A binder for this site on YajC, a bacterial accessory subunit of the Sec translocon, has to match two kinds of chemistry at once. Strands present aliphatic side chains that are costly to leave in water, while nearby backbone groups and polar side chains are costly to bury without hydrogen-bond partners.

The target sequence is: MFKGKRHKEHQAMLSKLAAGDEVVTAGGLLGKVTEVNDSFVTVEIADGVRIKVQRQQISQLVPKGTYKSA

The starting design, an 88-residue minibinder, is: PSEAQRIIRAAQGFVRYLRIMLGEGQREGADRETLDSLQEHLDVLGQLIRAARAANRGDPRAERSIDRLERQARQLEAVHRELRAAAQ

Folding the sequences together gives this model.
């Protein structure tokens, strides 16, 4: 749950998501963004495996390279 | 970590994600569009678990983790069936 200042920061991050970004979803699921549209973010979670995640369920960005090294 | 290990970790993370989404559905209800999306995700989880087993054949520790993942997937599927029945 986001409160006040962190909610604004979280919404700013969500508005800037782009293909190639690496993210963590609710529950700690690590993945790489392959496509972004208005409501959903397509996330590769294993080679050739993609899921559509609601934008609000993306918790944070992580540094590039994290997906392959984790 | 090897590709085989990464598949297991991905499946474990996906289980945690789906548990959260299904838990929200239990508390708040879920519309049909959400239930259909969750069904698609459960199908992907099944595919991911099968891939994990294929990639880790002959590794007893990995196979125990995959057995646990299969049990967790069945539990999530049962919750999804209950949510869909409640939405009828």
């Amino acid at each position: 749950m986001f409160k006040g200042k962190r909610h604004k920061e979280h919404q700013a991050m969500l508005s800037k998501l782009a293909a190639g970004d690496e993210v963590v979803t609710a529950g700690g699921l690590l993945g790489k963004v392959t496509e972004v549209n208005d409501s959903f973010v397509t996330v590769e979670i294993a080679d050739g495996v993609r899921i559509k995640v609601q934008r609000q369920q993306i918790s944070q960005l992580v540094p590039k390279g994290t997906y392959k090294s984790a | 970590p090897s590709e085989a290990q990464r598949i297991i970790r991905a499946a474990q993370g996906f289980v945690r994600y789906l548990r959260i989404m299904l838990g929200e559905g239990q508390r708040e209800g879920a519309d049909r569009e959400t239930l259909d999306s969750l069904q698609e995700h459960l199908d992907v989880l099944g595919q991911l678990i099968r891939a994990a087993r294929a990639a880790n054949r002959g590794d007893p520790r990995a196979e125990r983790s995959i057995d646990r993942l299969e049990r967790q997937a069945r539990q999530l599927e049962a919750v999804h069936r209950e949510l869909r029945a409640a939405a009828q």

Every structure and binding effect described here is predicted by computation, not measured. The binder meets the target mainly through its first two helices. Each variant carries substitutions in the template, the best design so far, which at first is the starting design.

The first variant combines F14L, Y17D and H41D. Phe14 rests on target Leu29, Ile45 and Ile51, Tyr17 covers target Thr25, Ala26, Leu29 and Val53, and His41 touches target Ile51 while hydrogen-bonding to the Lys52 backbone. Predicted affinity decreases sharply. No reliable pose emerges, so the loss cannot be traced to any one substitution.

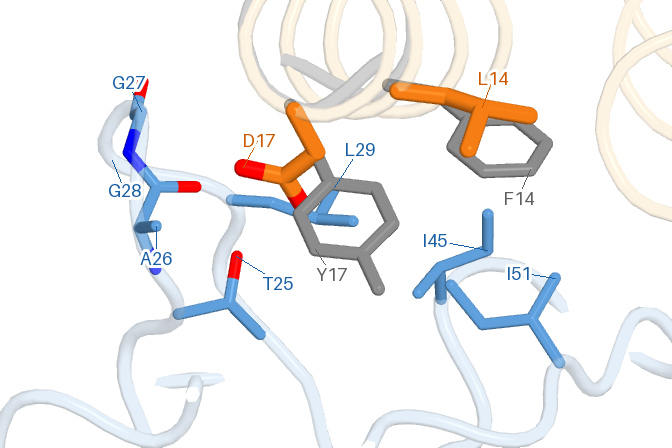
Y17D and F14L overlaid on the template's pose near target Thr25, Leu29 and Ile51, with old side chains gray, new ones orange and target residues blue. Throughout, dashed lines are the polar contacts of just the one model drawn; the text counts only contacts that most of the models share.

Next, F14L is joined by E24K and Q47R. Phe14 sits on the target's aliphatic patch, Glu24 grazes target Gln57, and Gln47 has no stable partner. Predicted affinity is much higher, and this variant becomes the template. Leu14 only brushes the patch, Lys24 and Arg47 add no contacts, and binder Arg16 gains a hydrogen bond to the target's Gly28 backbone. These small changes do not readily explain so large a gain.

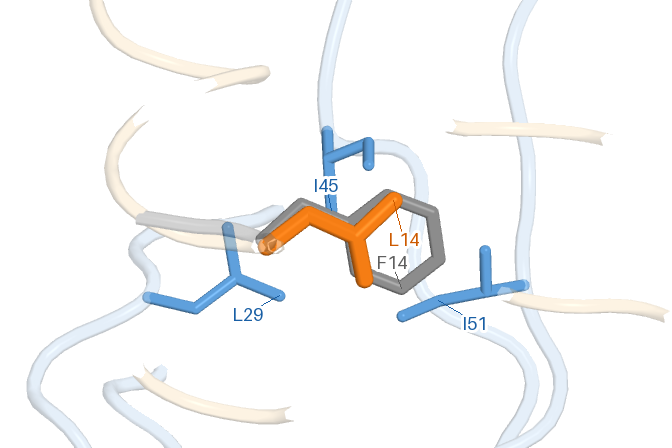
F14L beside target Leu29, Ile45 and Ile51.

A10F, Y17F and K24R all fall in the first helix, where Ala10 touches target Ile45, Tyr17 now lies against target Ala26, Val53 and Gln57, and Lys24 skims that same glutamine. The variant scores far below the template and has no dependable pose. Crowding at position 10 or loss of the tyrosine hydroxyl could be responsible.

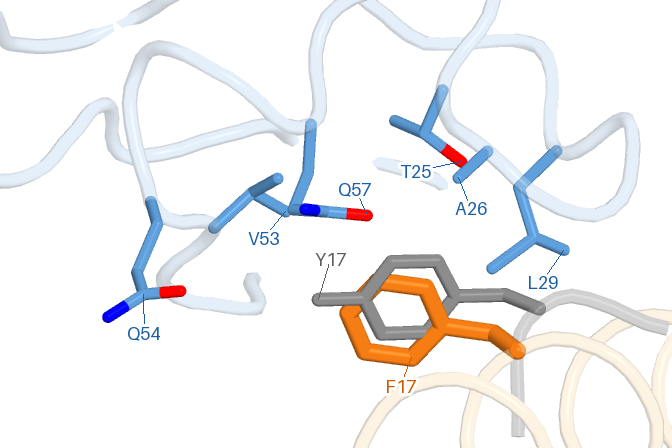
Y17F among target Ala26, Val53 and Gln57.

P1D, R6Q and R16F replace Pro1, which touches target Ser69; Arg6, loosely beside target Asp47, Tyr67 and Lys68; and Arg16, which bonds to the target backbone at Gly27 and Gly28. The combination is computed to be highly unfavorable. Its placement is uncertain, but phenylalanine cannot supply arginine's hydrogen bonds, which may contribute.

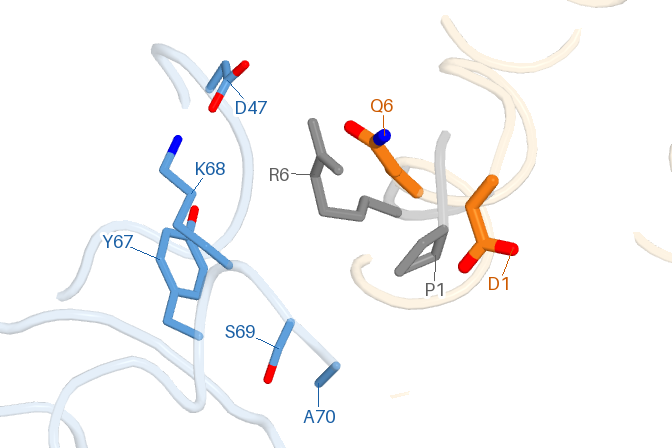
R6Q and P1D overlaid on the template's pose near target Asp47, Tyr67, Lys68 and Ser69.

With R16K, I20F and V44T, the same arginine changes alongside Ile20, which rests on target Ala26, and Val44, which rests on target Ile51. The modelled interface deteriorates markedly. Phe20 keeps its partner, but Lys16 loses the backbone bonds and Thr44 scarcely reaches the target strand. Lysine's shorter reach and threonine's polarity are both plausible causes.

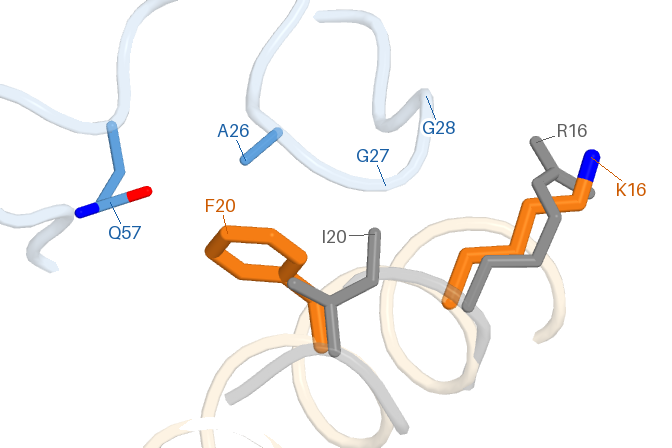
I20F and R16K beside target Ala26, Gly27 and Gly28.

E3A, H41N and R57P alter Glu3, near the like-charged target Asp47; His41, on target Ile51 and Lys52; and Arg57, a loop residue without lasting target contact. Predicted affinity is essentially unchanged, and the template is retained. Asn41 preserves both the packing and the backbone hydrogen bond, suggesting that a small amide can do the work of the imidazole.

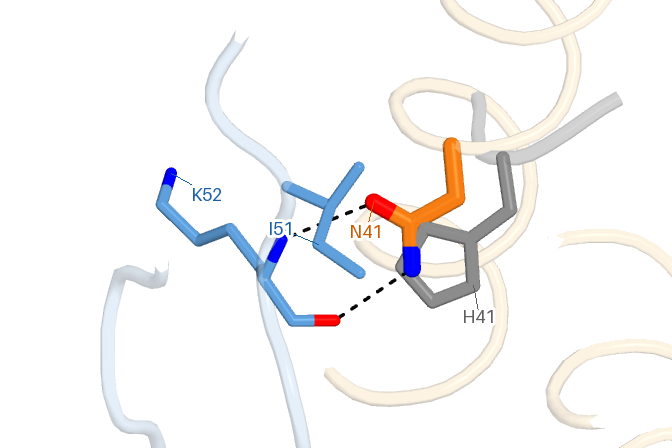
H41N against target Ile51 and Lys52.

Another variant joins E3A to P1S and R16E, changing the residues next to target Asp47, Ser69 and the Gly27–Gly28 loop, respectively. It scores below the template. Ser1 and Ala3 make no lasting contact, and Glu16 touches target Gly27 without bonding to it. A carboxylate cannot donate hydrogen bonds to backbone carbonyls, which may outweigh any relief of charge repulsion at position 3.

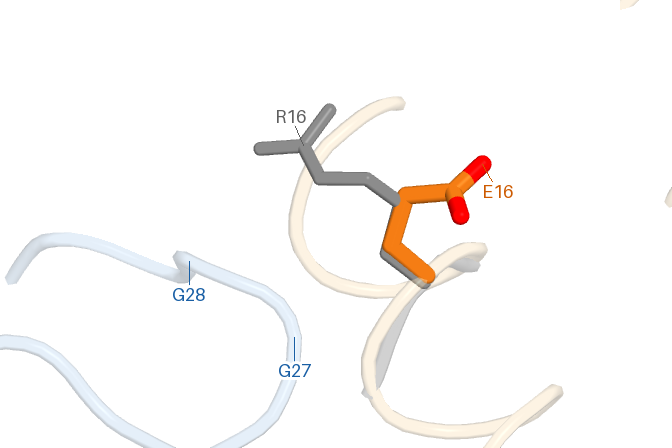
R16E at target Gly27 and Gly28.

L14M, R16T and M21K affect Leu14 at the edge of the aliphatic patch, Arg16 on the target's glycine loop, and Met21 on target Gln57. Predicted affinity is far lower, and the binder cannot be placed reliably. Shortening residue 16 and charging residue 21 may each disturb the first helix's fit.

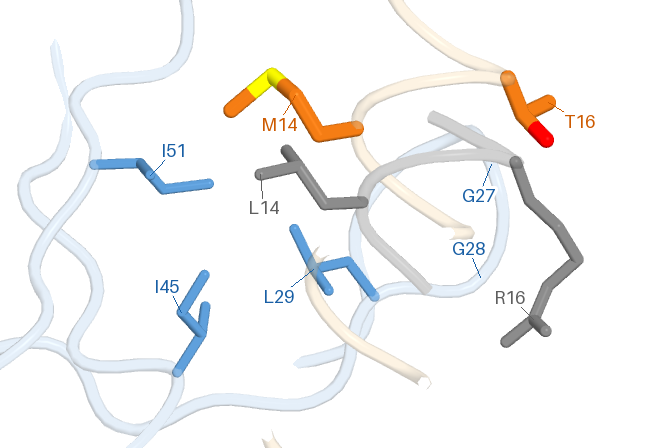
R16T and L14M near target Gly27, Gly28, Leu29 and Ile51.

In P1A, R9K and L14H, the outgoing Pro1 contacts target Ser69, Arg9 just reaches target Ala70, and Leu14 lightly meets the aliphatic patch. This set is computed to be strongly unfavorable. No clear pose results, although a polar imidazole seems a poor match for such hydrocarbon neighbors.

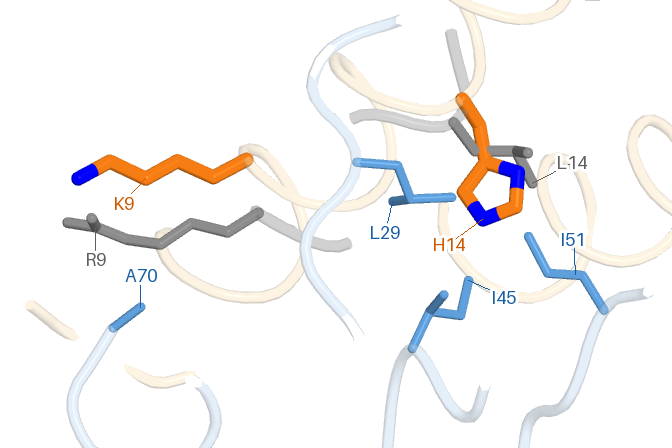
L14H and R9K with target Leu29, Ile45, Ile51 and Ala70.

R16T and I20F are then combined with S37D. Arg16 and Ile20 hold the target loop from Ala26 to Gly28, while Ser37 in the second helix grazes target Lys52. Predicted affinity decreases. Thr16 and Phe20 still touch the loop, but the hydrogen bonds from position 16 disappear, a likely cost, and Asp37 forms no steady pair with the lysine.

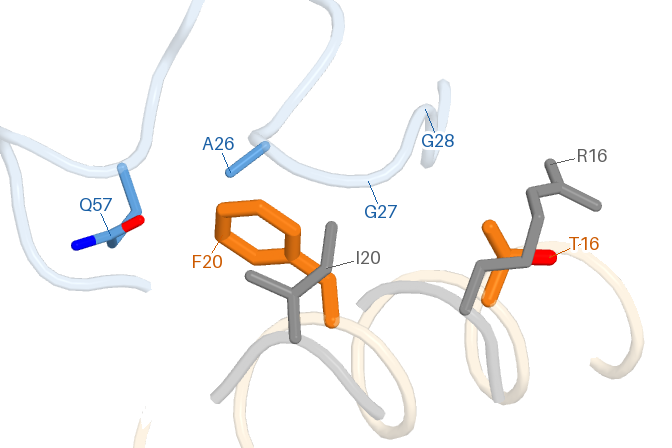
R16T and I20F along target Ala26, Gly27 and Gly28.

P1F, L14Y and H41D change the binder's contacts with target Ser69, the aliphatic patch and the Ile51–Lys52 strand, respectively. The modelled interface deteriorates severely. Tyr14 leans on target Ile51, but Phe1 and Asp41 find no stable partners, and binder Val44 loses its packing. One reading is that the bulky tyrosine displaces the second helix from the strand.

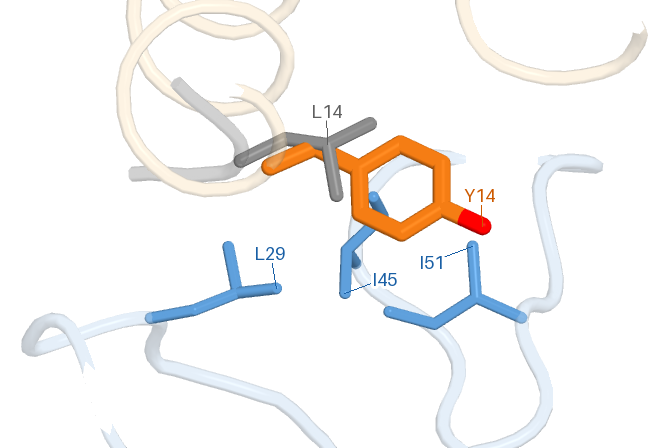
L14Y facing target Leu29, Ile45 and Ile51.

E3Q, Y17R and S37D replace Glu3 near target Asp47, Tyr17 on target Ala26, Val53 and Gln57, and Ser37 beside target Lys52. The result scores far below the template, with no trustworthy binding geometry. A long cationic side chain may be difficult to accommodate at a position as central as 17.

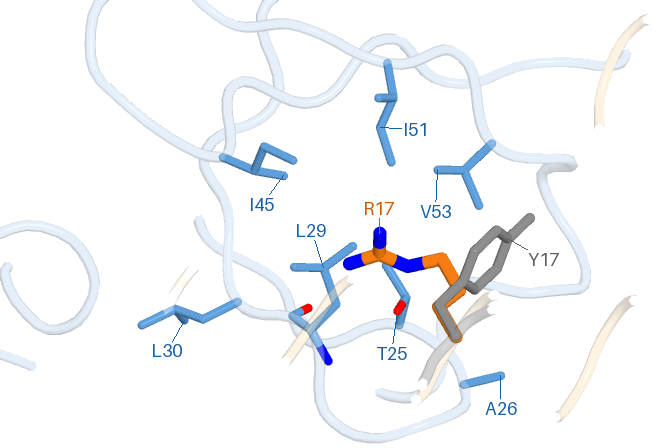
Y17R overlaid on the template's pose near target Thr25, Ala26, Leu29 and Val53.

The next substitutions are R9K, A10E and L48E. Arg9 has only a glancing contact with target Ala70, whereas Ala10 and Leu48 sit against target Ile45 and Val49. Predicted affinity decreases steeply, and the pose is unresolved. Pressing carboxylates against these aliphatic residues would probably strip away their water without offering polar partners.

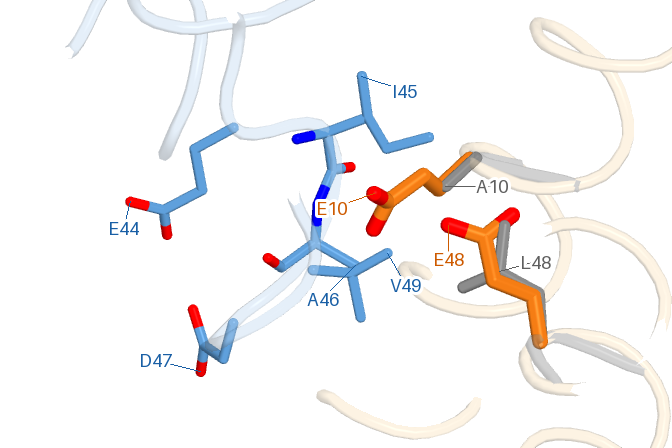
A10E and L48E overlaid on the template's pose near target Ile45, Asp47 and Val49.

E3A, R6G and L14I remove Glu3 and Arg6 from the vicinity of target Asp47 and reshape Leu14 beside the aliphatic patch. Together they are computed to be very unfavorable. With no convincing pose, contacts offer no explanation, though glycine and β-branched isoleucine both favor helices less than the residues they replace.

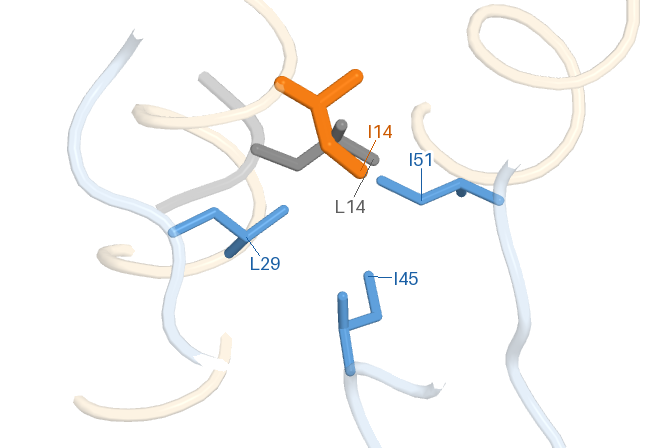
L14I next to target Leu29, Ile45 and Ile51.

A10L, I20W and M21V resize the side chains lying on target Ile45, Ala26 and Gln57, respectively. Predicted affinity is much lower. Leu10 keeps its partner and Trp20 spreads across target Met1, Ala26 and Gln57, but Val21 hardly reaches the glutamine and binder Arg16 loses its bond to target Gly28. The added bulk may prevent the helix from seating closely.

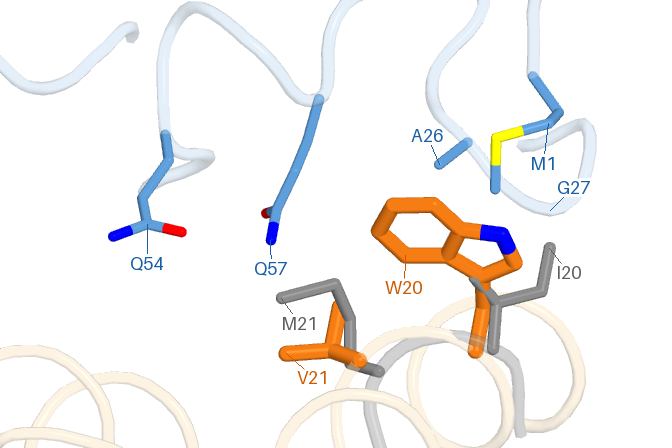
I20W and M21V with target Met1, Ala26, Gln54 and Gln57.

Y17D, L38I and H41D follow. Tyr17 covers target Ala26, Val53 and Gln57, Leu38 has no lasting target contact, and His41 holds the target's Ile51–Lys52 strand. The modelled interface improves, and the variant becomes the template. In a shifted pose, Asp17 hydrogen-bonds to target Thr25, Gln57 and the Gly27 backbone while touching Val53, and its own backbone also bonds to Gln57. Asp41 lies against target Ile51 and Lys52 and retains the backbone bond. Binder Leu14, Ile20 and Met21 settle onto target Ile51, Gln57 and Gln54, respectively.

The polar network around Asp17 is a likely source of the gain, although no variant isolates it. Both aspartates also occur in the first variant, which differs from this one only in lacking E24K, Q47R and L38I. Their predicted effect thus appears to depend on residues that make little direct contact with the target.

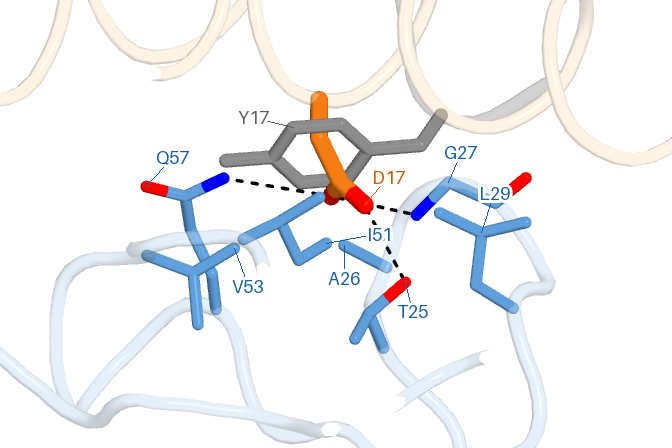
Y17D among target Thr25, Gly27, Val53 and Gln57.

On this template, G13W, L14I and E33H replace Gly13, close to target Gly27 and Leu29; Leu14, on target Ile51; and Glu33, which bonds to target Ser39 and touches Phe40. The variant scores far below its parent. Trp13 and Ile14 add nonpolar contacts, but His33 lacks the serine bond and binder Arg16 loses its bond to target Gly27. The extra packing apparently fails to compensate, perhaps because tryptophan crowds the loop.

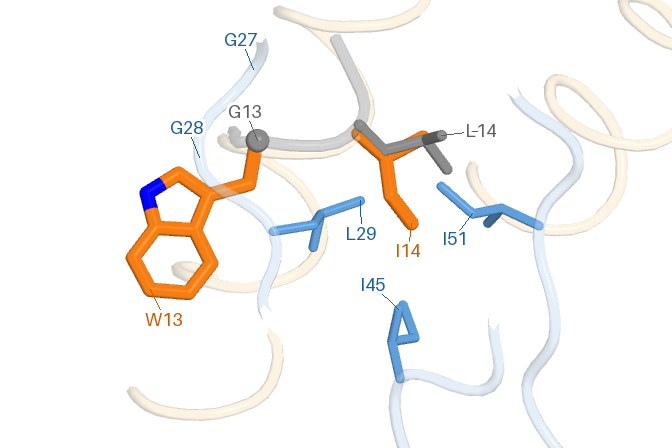
L14I and G13W against target Gly28, Leu29, Ile45 and Ile51.

L14K, D17Q and V44T change Leu14 on target Ile51, Asp17 within its polar network, and Val44, now only skimming target Val49, Arg50 and Ile51. Predicted affinity decreases greatly, and no pose is well supported. Lysine would bring charge to the aliphatic patch, while the longer, neutral glutamine may not reproduce aspartate's bonds.

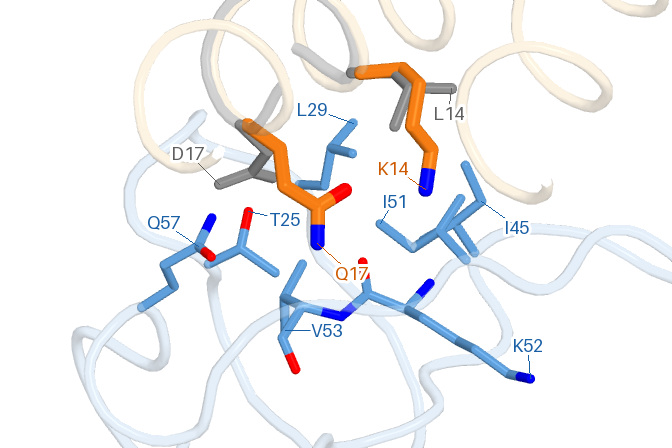
D17Q and L14K overlaid on the template's pose near target Thr25, Ile51 and Gln57.

D17P, M21L and K24F exchange Asp17, bonded to target Thr25, Gly27 and Gln57; Met21, on target Gln54 and Gln57; and Lys24, loosely beside target Gln54 and Gln56. The set is computed to be strongly unfavorable and yields no reliable pose. Proline is a probable contributor, since it removes the carboxylate and tends to distort a helix.

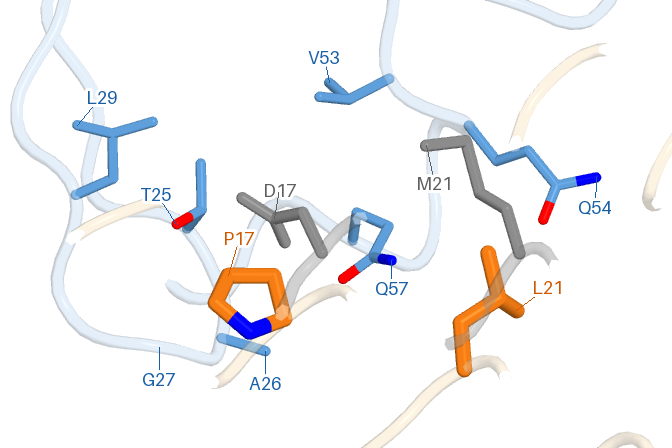
D17P and M21L near target Thr25, Gly27, Gln54 and Gln57.

The best design overall carries F14L, Y17D, E24K, L38I, H41D and Q47R. It scores far above the starting design, and its interface is predicted with confidence.

Its sequence is: PSEAQRIIRAAQGLVRDLRIMLGKGQREGADRETLDSIQEDLDVLGRLIRAARAANRGDPRAERSIDRLERQARQLEAVHRELRAAAQ

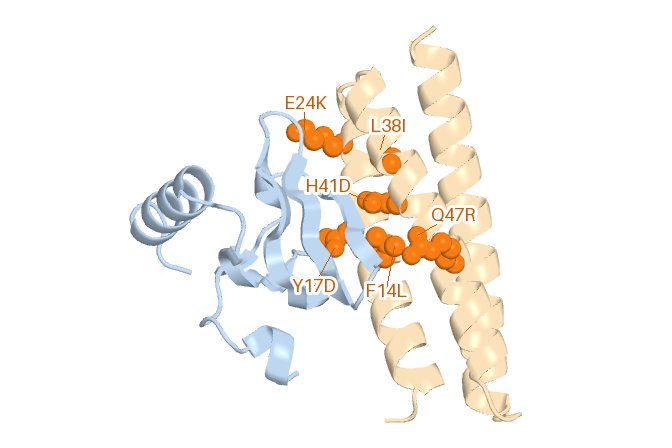
The final complex, with the target pale blue, the binder pale orange and side chains that differ from the start shown as orange spheres.

The predictions favor a binder that satisfies this target's polar groups and covers its aliphatic patch with modest bulk. On the first helix, that means arginine at 16 to reach the target's Gly27 backbone and, in the final sequence context, aspartate at 17 to link target Thr25, Gly27 and Gln57. Leucine at 14 meets target Ile51, while isoleucine at 20 and methionine at 21 lie along the target's glutamines. On the second helix, position 41 suits a compact polar residue that bonds to the target's Lys52 backbone, as histidine, asparagine and, in a suitable background, aspartate all do. Binder Glu33 engages target Ser39 and Phe40, and binder Ser37 and Glu40 contact target Lys52, the glutamate through a salt bridge.

The predictions disfavor variants with bulky residues at 10, 13 or 20, polar or charged groups facing the aliphatic residues from 10, 14, 44 or 48, replacements for Arg16, or new helix-breaking residues in the first helix. Because every variant changes several residues together, these preferences remain inferences, and they may shift with the surrounding sequence.